# Interface variants of a minibinder against a Hyphomicrobiales RNA-binding protein

The target was an RNA-binding protein from Hyphomicrobiales.

Target sequence: MGNERQRIDKWLWHARIVRTRSDAARLVEAGHTRVNGQRVTAPGHALRLGDVVTVALDRSVRVIEVAGFCERRGSPRDAVVTYRSLEPGA

Starting sequence of the 80-residue minibinder: SALSKAALEAFLRGEGSSEAQIEARLAELEAQGYSKERVKDAFLAAMQKLEKKLAPQGKEMTVERFVELVMDYINEYLNQ

Co-folded model of the target and the binder:
């Protein structure tokens, strides 16, 4: 239930791509995120379910479909797996 | 895992990011004679194709591998 949309900076923080909301905003403002192929530089850009976010990081790139908005911060592994709805024991 | 603050700051200053590497490769295509608009269209098409392939897997990959895949799809688009 909750939000049908969530700001990309908040979503990145909930997904634990960065440690703080401020760092999430910096990552977006620096042009390192794309939504559905389009570069997004506004940290307040509203994501929708089904959007595909590409995050360019220092040593890696992640391509993630938005399948839900986390209500609470989980473990880094839980945040990454949320989109697949799988949490098989390690 | 979460990106540390120090790693993020180094990354934001970095010139070797995937975005910087892709920009260099697109500039090379423009130097070969492709218009900026056609290069932009090829890149968008490549990103959309990559997203469809990779998003269901939640895949993380190295910058080098990602840049290679992007360029492969760009060249496919330009040679169709």
């Amino acid at each position: 239930m909750g939000n049908e949309r969530q700001r990309i900076d908040k979503w990145l923080w909930h997904a634990r791509i960065v440690r703080t909301r401020s760092d999430a905003a910096r990552l977006v403002e620096a042009g390192h995120t794309r939504v559905n192929g389009q570069r997004v530089t506004a940290p307040g850009h509203a994501l929708r379910l089904g959007d595909v976010v590409t995050v360019a990081l220092d040593r890696s790139v992640r391509v993630i479909e938005v399948a839900g908005f986390c209500e609470r911060r989980g473990s880094p592994r839980d945040a990454v797996v949320t989109y697949r709805s799988l949490e098989p024991g390690a | 895992s979460a990106l540390s603050k120090a790693a993020l700051e180094a990354f934001l200053r970095g010139e070797g990011s995937s975005e910087a590497q892709i920009e260099a490769r697109l500039a090379e295509l423009e130097a070969q004679g492709y218009s900026k608009e056609r290069v932009k269209d090829a890149f968008l098409a490549a990103m959309q194709k990559l997203e469809k392939k990779l998003a269901p897997q939640g895949k993380e990959m190295t910058v080098e591998r990602f840049v290679e895949l992007v360029m492969d799809y760009i060249n496919e688009y330009l040679n169709q």

All structures and outcomes reported here were computed, not measured.

## Helix 3 and the start of helix 4

Changing binder Met47 to Leu, in helix 3, was predicted to make the design bind less strongly. Methionine had rested against target Thr54, whereas the leucine variant could not be placed reliably on the target. Both side chains are hydrophobic, so the reach and flexibility of unbranched methionine may have mattered. The starting design remained the incumbent, the best design so far.

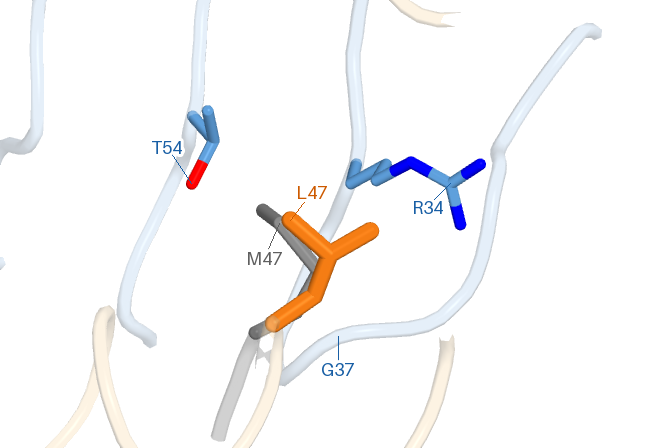
Met47 to Leu, with the old side chain in gray, the new one in orange, and target Arg34, Gly37 and Thr54 in blue. Each close-up shows one of several predicted models, with close polar atoms joined by dashes; some don't hold up in repeat predictions, and the text doesn't count them.

When binder Val63 was mutated to Thr, in helix 4, the modelled grip tightened. Valine had lain against target Arg59 and Ser60. Threonine, similar in shape but bearing a hydroxyl, hydrogen-bonded to the backbone of both, and its own backbone bonded to that of Arg59. Elsewhere, binder Ala2 gained contact with target Val18, while binder Glu23 lost its salt bridge to target Arg39 and binder Glu51 its contact with target Val63. Satisfying the target loop's polar backbone probably outweighed these losses, and Thr63 was carried forward.

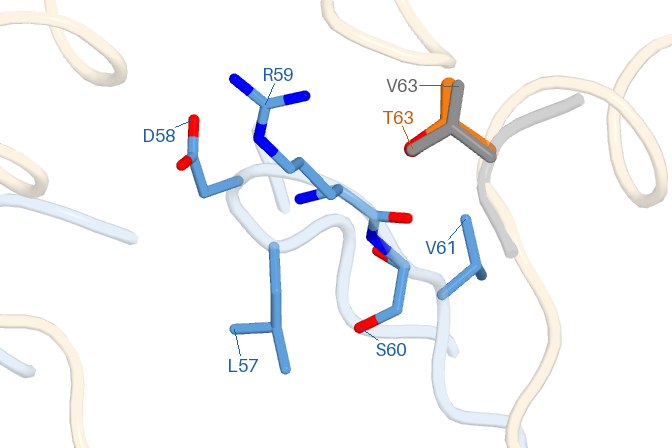
Binder Val63 to Thr, beside the target segment from Leu57 to Val61.

## The loop between helices 3 and 4

As a variant of the new incumbent, Glu60 to Asn was predicted to be a far weaker binder. This loop glutamate had hydrogen-bonded to target Ser60 and lain against both Ser60 and Arg62. No dependable complex emerged with asparagine, which may have been too short to cover that surface. Glu60 was retained.

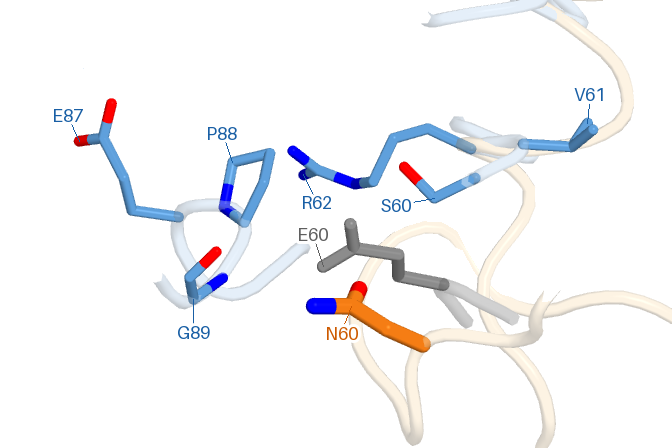
Glu60 to Asn, laid onto the earlier design's pose near target Ser60, Val61 and Arg62.

With Lys59 to Leu, in the same loop, the binder was expected to hold the target about as firmly. A backbone hydrogen bond to target Val63 gave way to glancing contact with target Val61, Arg62 and Val63, and binder Ala2 lost contact with target Val18. Neither that bond nor the lysine's charge appeared essential, but the mutation was not adopted.

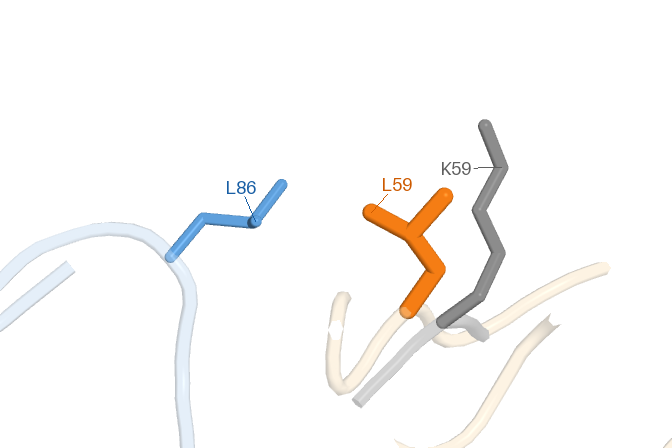
Binder Lys59 to Leu, shown with target Leu86.

## Position 51 of helix 3

Mutating binder Glu51 to Pro left the predicted affinity far lower. Glutamate had fitted against target Asn36 and Val52 and hydrogen-bonded to the backbone of target Gly37. The proline variant had no reliable placement. Proline cannot supply that side-chain bond and tends to disrupt helices, and either defect could have contributed. It was discarded.

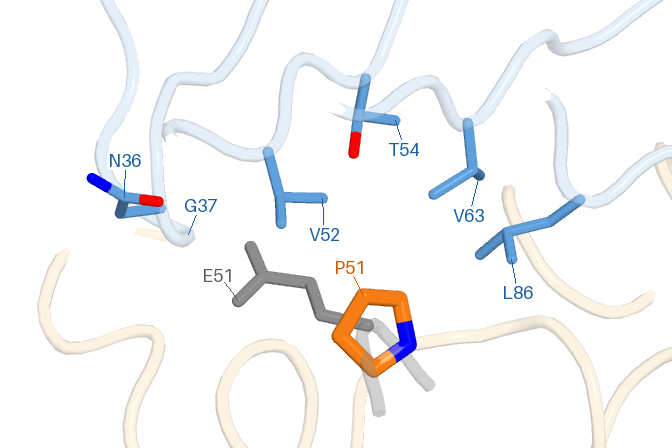
Glu51 to Pro, among target residues including Asn36, Gly37 and Val52.

If Glu51 was instead changed to Ser, the design was computed to bind less strongly than the incumbent. Its position on the target was again uncertain. Serine can form hydrogen bonds, but it was probably too short to reach target Gly37 or to cover Asn36 and Val52. Glutamate stayed in place.

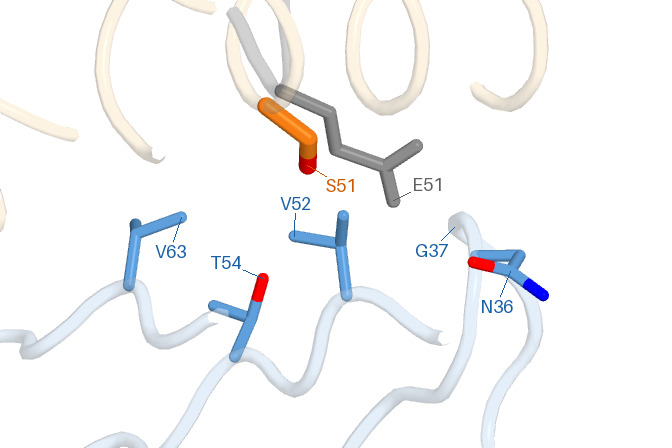
Glu51 to Ser, with target Asn36, Gly37, Val52, Thr54 and Val63.

The modelled grip of the Glu51 to Thr variant loosened greatly, and no trustworthy binding arrangement was found. Threonine shares serine's short reach and adds a branch near the backbone that helices accommodate poorly, which might explain the larger loss. The incumbent was unchanged.

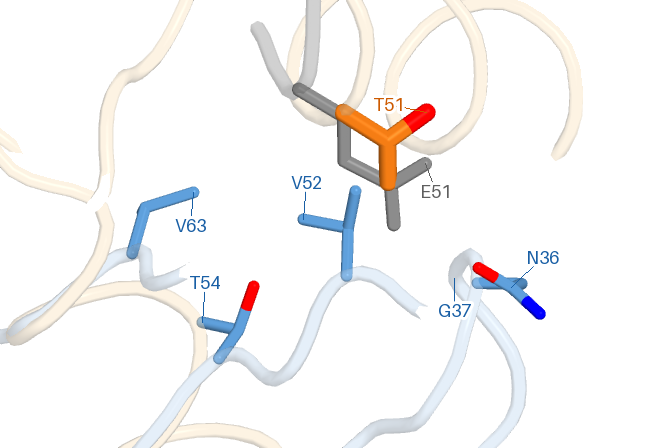
Glu51 to Thr, overlaid on the earlier design's pose beside target Asn36, Gly37 and Val52.

The Glu51 to Phe variant was a far weaker binder in the prediction and was set aside. It too lacked a well-defined complex. Size alone evidently could not replace glutamate, and the substitutions together suggested that the site around target Gly37 suited a long, flexible side chain with a polar tip.

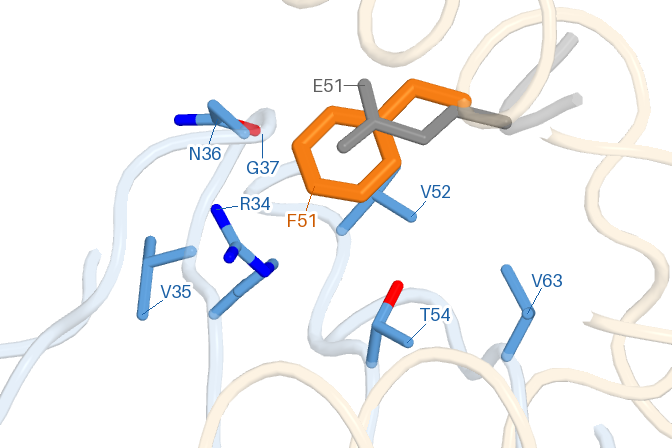
Glu51 to Phe, placed on the earlier design's pose near target Arg34 to Gly37, Val52 and Thr54.

## The connecting loop and helix 4

With Glu60 to Tyr, the binder held the target about as firmly in the model. Tyrosine kept the contacts with target Ser60 and Arg62 but not the hydrogen bond to Ser60, and the backbone bond between binder Lys59 and target Val63 also disappeared. Set beside the asparagine result, this implied that covering the surface mattered more than negative charge. The incumbent kept Glu60.

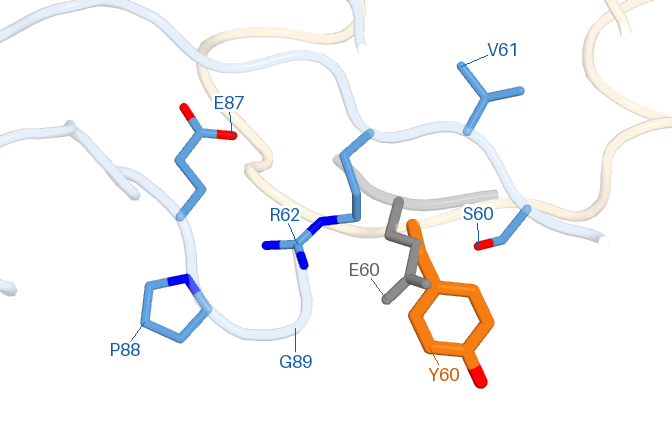
Glu60 to Tyr, with target Ser60 to Arg62 and Glu87 to Gly89.

Changing binder Phe66 to Asn, in helix 4, appeared to leave the computed affinity much lower. The ring had sat against Thr54 and Val61 on the target's strands, and without it the binder could not be positioned with confidence. A small polar amide was presumably a poor substitute for that broad nonpolar contact, and Phe66 was retained.

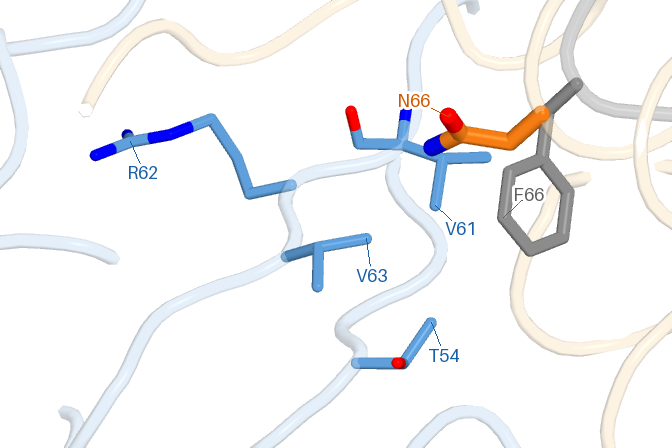
Phe66 to Asn, superimposed on the earlier design's pose with target Thr54, Val61, Arg62 and Val63.

## Helix 1

When binder Phe11 was mutated to Leu, the design was predicted to bind more strongly. Phenylalanine had contacted target Leu27, His32, Ala56, Leu57 and Asp58. Leucine stayed against Leu27, His32 and Leu57, and its backbone formed a hydrogen bond with His32. In addition, binder Leu3 gained a backbone hydrogen bond with target Ile17, binder Leu44 met target Gly37, and binder Glu51 regained contact with target Val63. The smaller hydrophobic residue may have let the whole binder seat better. Leu11 joined Thr63 in the incumbent.

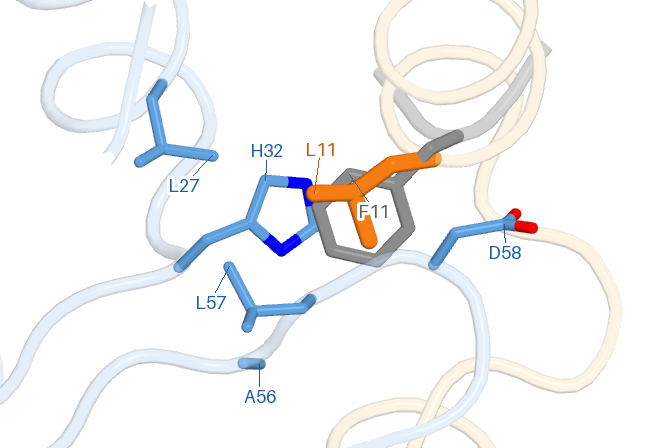
Phe11 to Leu, among target Leu27, His32, Ala56, Leu57 and Asp58.

The expected grip of the Ala7 to Ser variant neither tightened nor loosened appreciably. Both small residues lay against target Asp58, and the added hydroxyl made no new hydrogen bond across the interface. The binder kept Ala7.

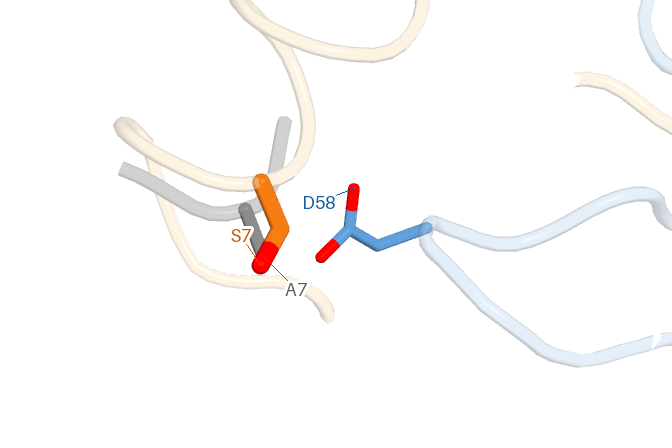
Ala7 to Ser, next to target Asp58.

## Loop positions 59 and 62

As a variant of the incumbent, Lys59 to Arg was predicted to be about equally effective as a binder. Arginine preserved both the positive charge and the backbone hydrogen bond to target Val63. Together with the leucine variant, this suggested that the side chain here contributed little, and lysine remained.

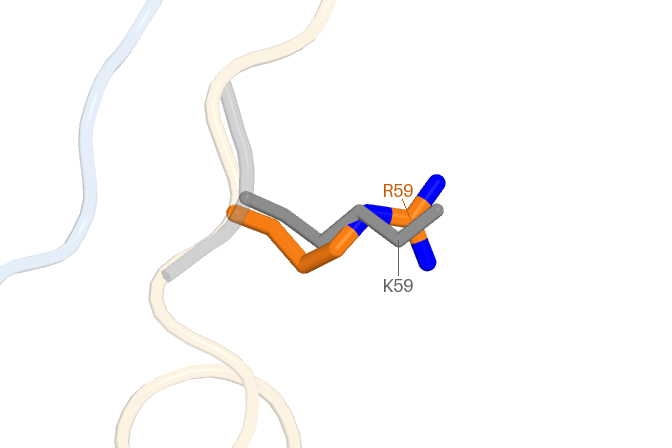
Binder Lys59 to Arg, with no target residue close enough to be drawn.

With Thr62 to Ile, the binder was modelled as holding the target far less firmly. Threonine had only grazed target Arg59 and Ser60, yet the variant had no reliable bound position, so the contacts did not explain the loss. One possibility was that the threonine hydroxyl capped the start of helix 4, which isoleucine cannot do. Thr62 was kept.

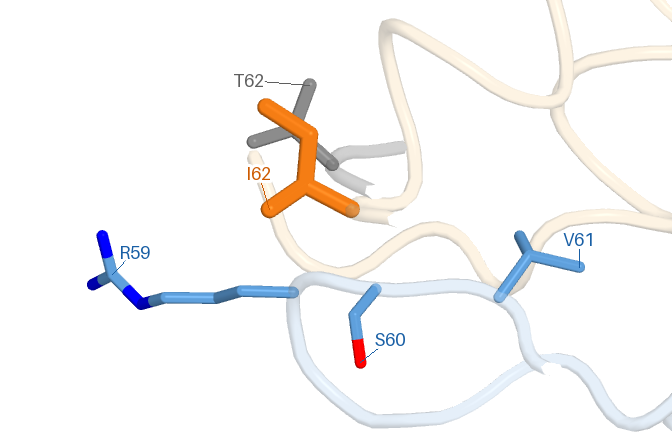
Thr62 to Ile, laid onto the earlier design's pose beside target Arg59, Ser60 and Val61.

## Helices 2 and 3

Mutating binder Met47 to Ser left the predicted affinity far lower. Methionine had contacted target Thr54, and the serine variant yielded no convincing complex. Since leucine had also fared poorly, the position seemed to need both length and nonpolar surface, and serine offered neither. Met47 stayed.

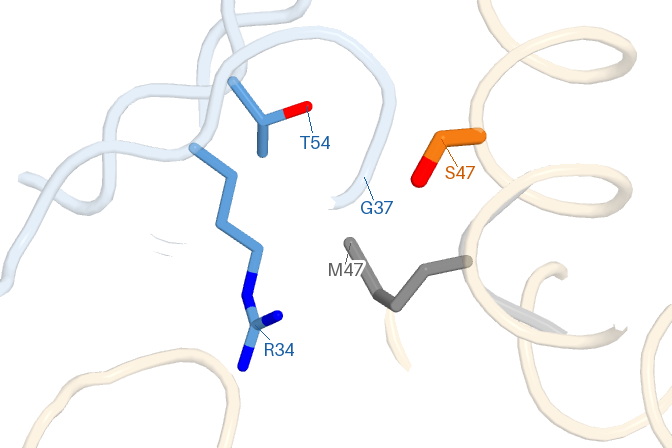
Met47 to Ser, near target Arg34, Gly37 and Thr54.

Once binder Phe43 was changed to Glu, in helix 3, the design was computed to bind more strongly. The ring had leaned on target Arg34, whereas glutamate formed a salt bridge with it. Binder Glu19 and Met47 also settled against that arginine, and Met47 reached target Gly37. A carboxylate probably complemented this positively charged patch better than a bulky ring. Glu43 was carried forward with Leu11 and Thr63.

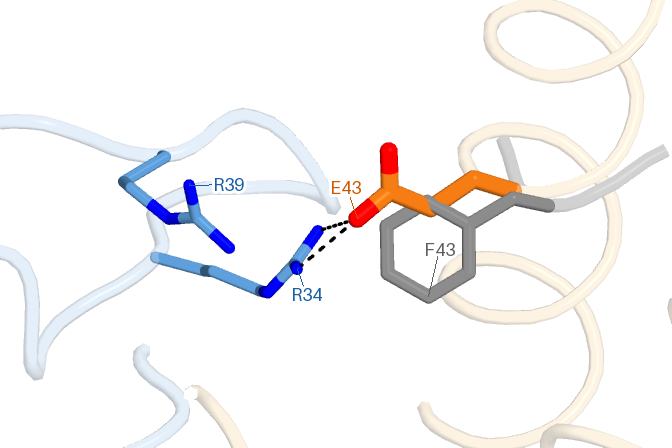
Phe43 to Glu, with target Arg34 and Arg39.

The modelled grip of the Gln57 to Ser variant was essentially unchanged. At the end of the binder's helix 3, either residue merely brushed target Leu86, so shortening the side chain apparently removed little. The mutation was not retained.

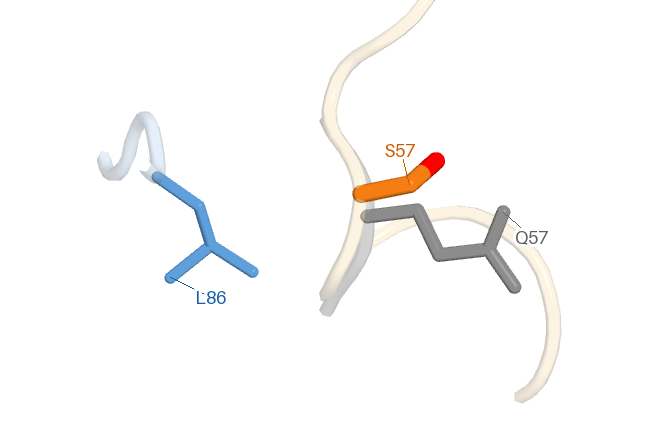
Binder Gln57 to Ser, near target Leu86.

The Glu23 to Asp variant, in helix 2, was predicted to be about as effective a binder as the incumbent. Glutamate had no persistent target contact at this stage, while aspartate formed a salt bridge with target Arg39. That bridge brought no evident benefit, perhaps because exposed ion pairs compete with water. Glu23 remained.

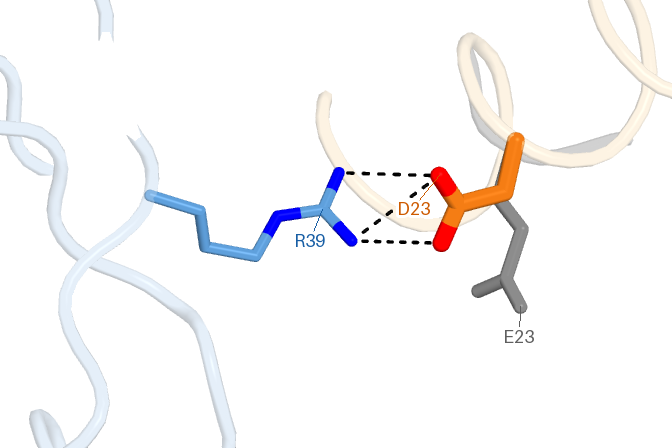
Binder Glu23 to Asp, beside target Arg39.

## The complete interface

The best design combined Phe11 to Leu, Phe43 to Glu and Val63 to Thr. It was predicted to bind far better than the starting design, and its interface was modelled with confidence.

Final sequence: SALSKAALEALLRGEGSSEAQIEARLAELEAQGYSKERVKDAELAAMQKLEKKLAPQGKEMTTERFVELVMDYINEYLNQ

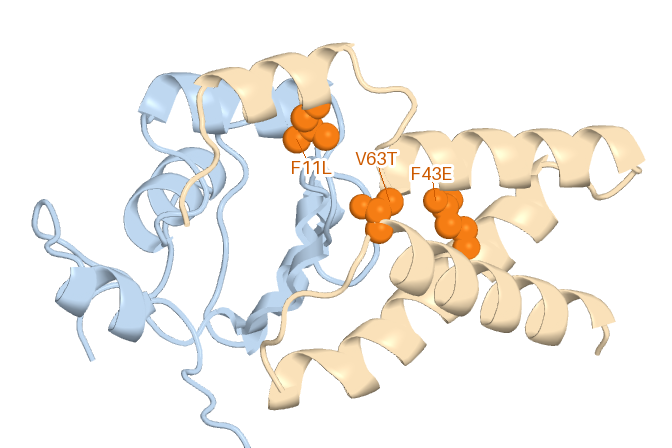
The whole final complex, with the target in pale blue, the binder in pale orange and the side chains that differ from the start as orange spheres.

The predictions favored a binder that covered the target's strands and adjoining loops with well-matched side chains. These were a flexible Met47 against target Arg34 and Gly37, a long, polar Glu51 reaching the Gly37 backbone, and an aromatic Phe66 over target Thr54 and Val61. Around them, the models preferred leucine at binder position 11 for the patch formed by target Leu27, His32 and Leu57, a carboxylate at 43 facing target Arg34, and a hydroxyl at 63 for the backbone of target Arg59 and Ser60. In the binder's connecting loop, they favored Thr62 and a residue at 60 large enough to span target Ser60 and Arg62. Backbone hydrogen bonds also joined binder Ala2, Leu3 and Met61 to target Arg16, Ile17 and Val61, respectively.

Binder positions 7, 23, 57 and 59 tolerated the mutations tried without improving. The predictions argued against shorter or branched residues at 47, against proline, short or aromatic residues at 51, and against asparagine at 60 or 66 and isoleucine at 62.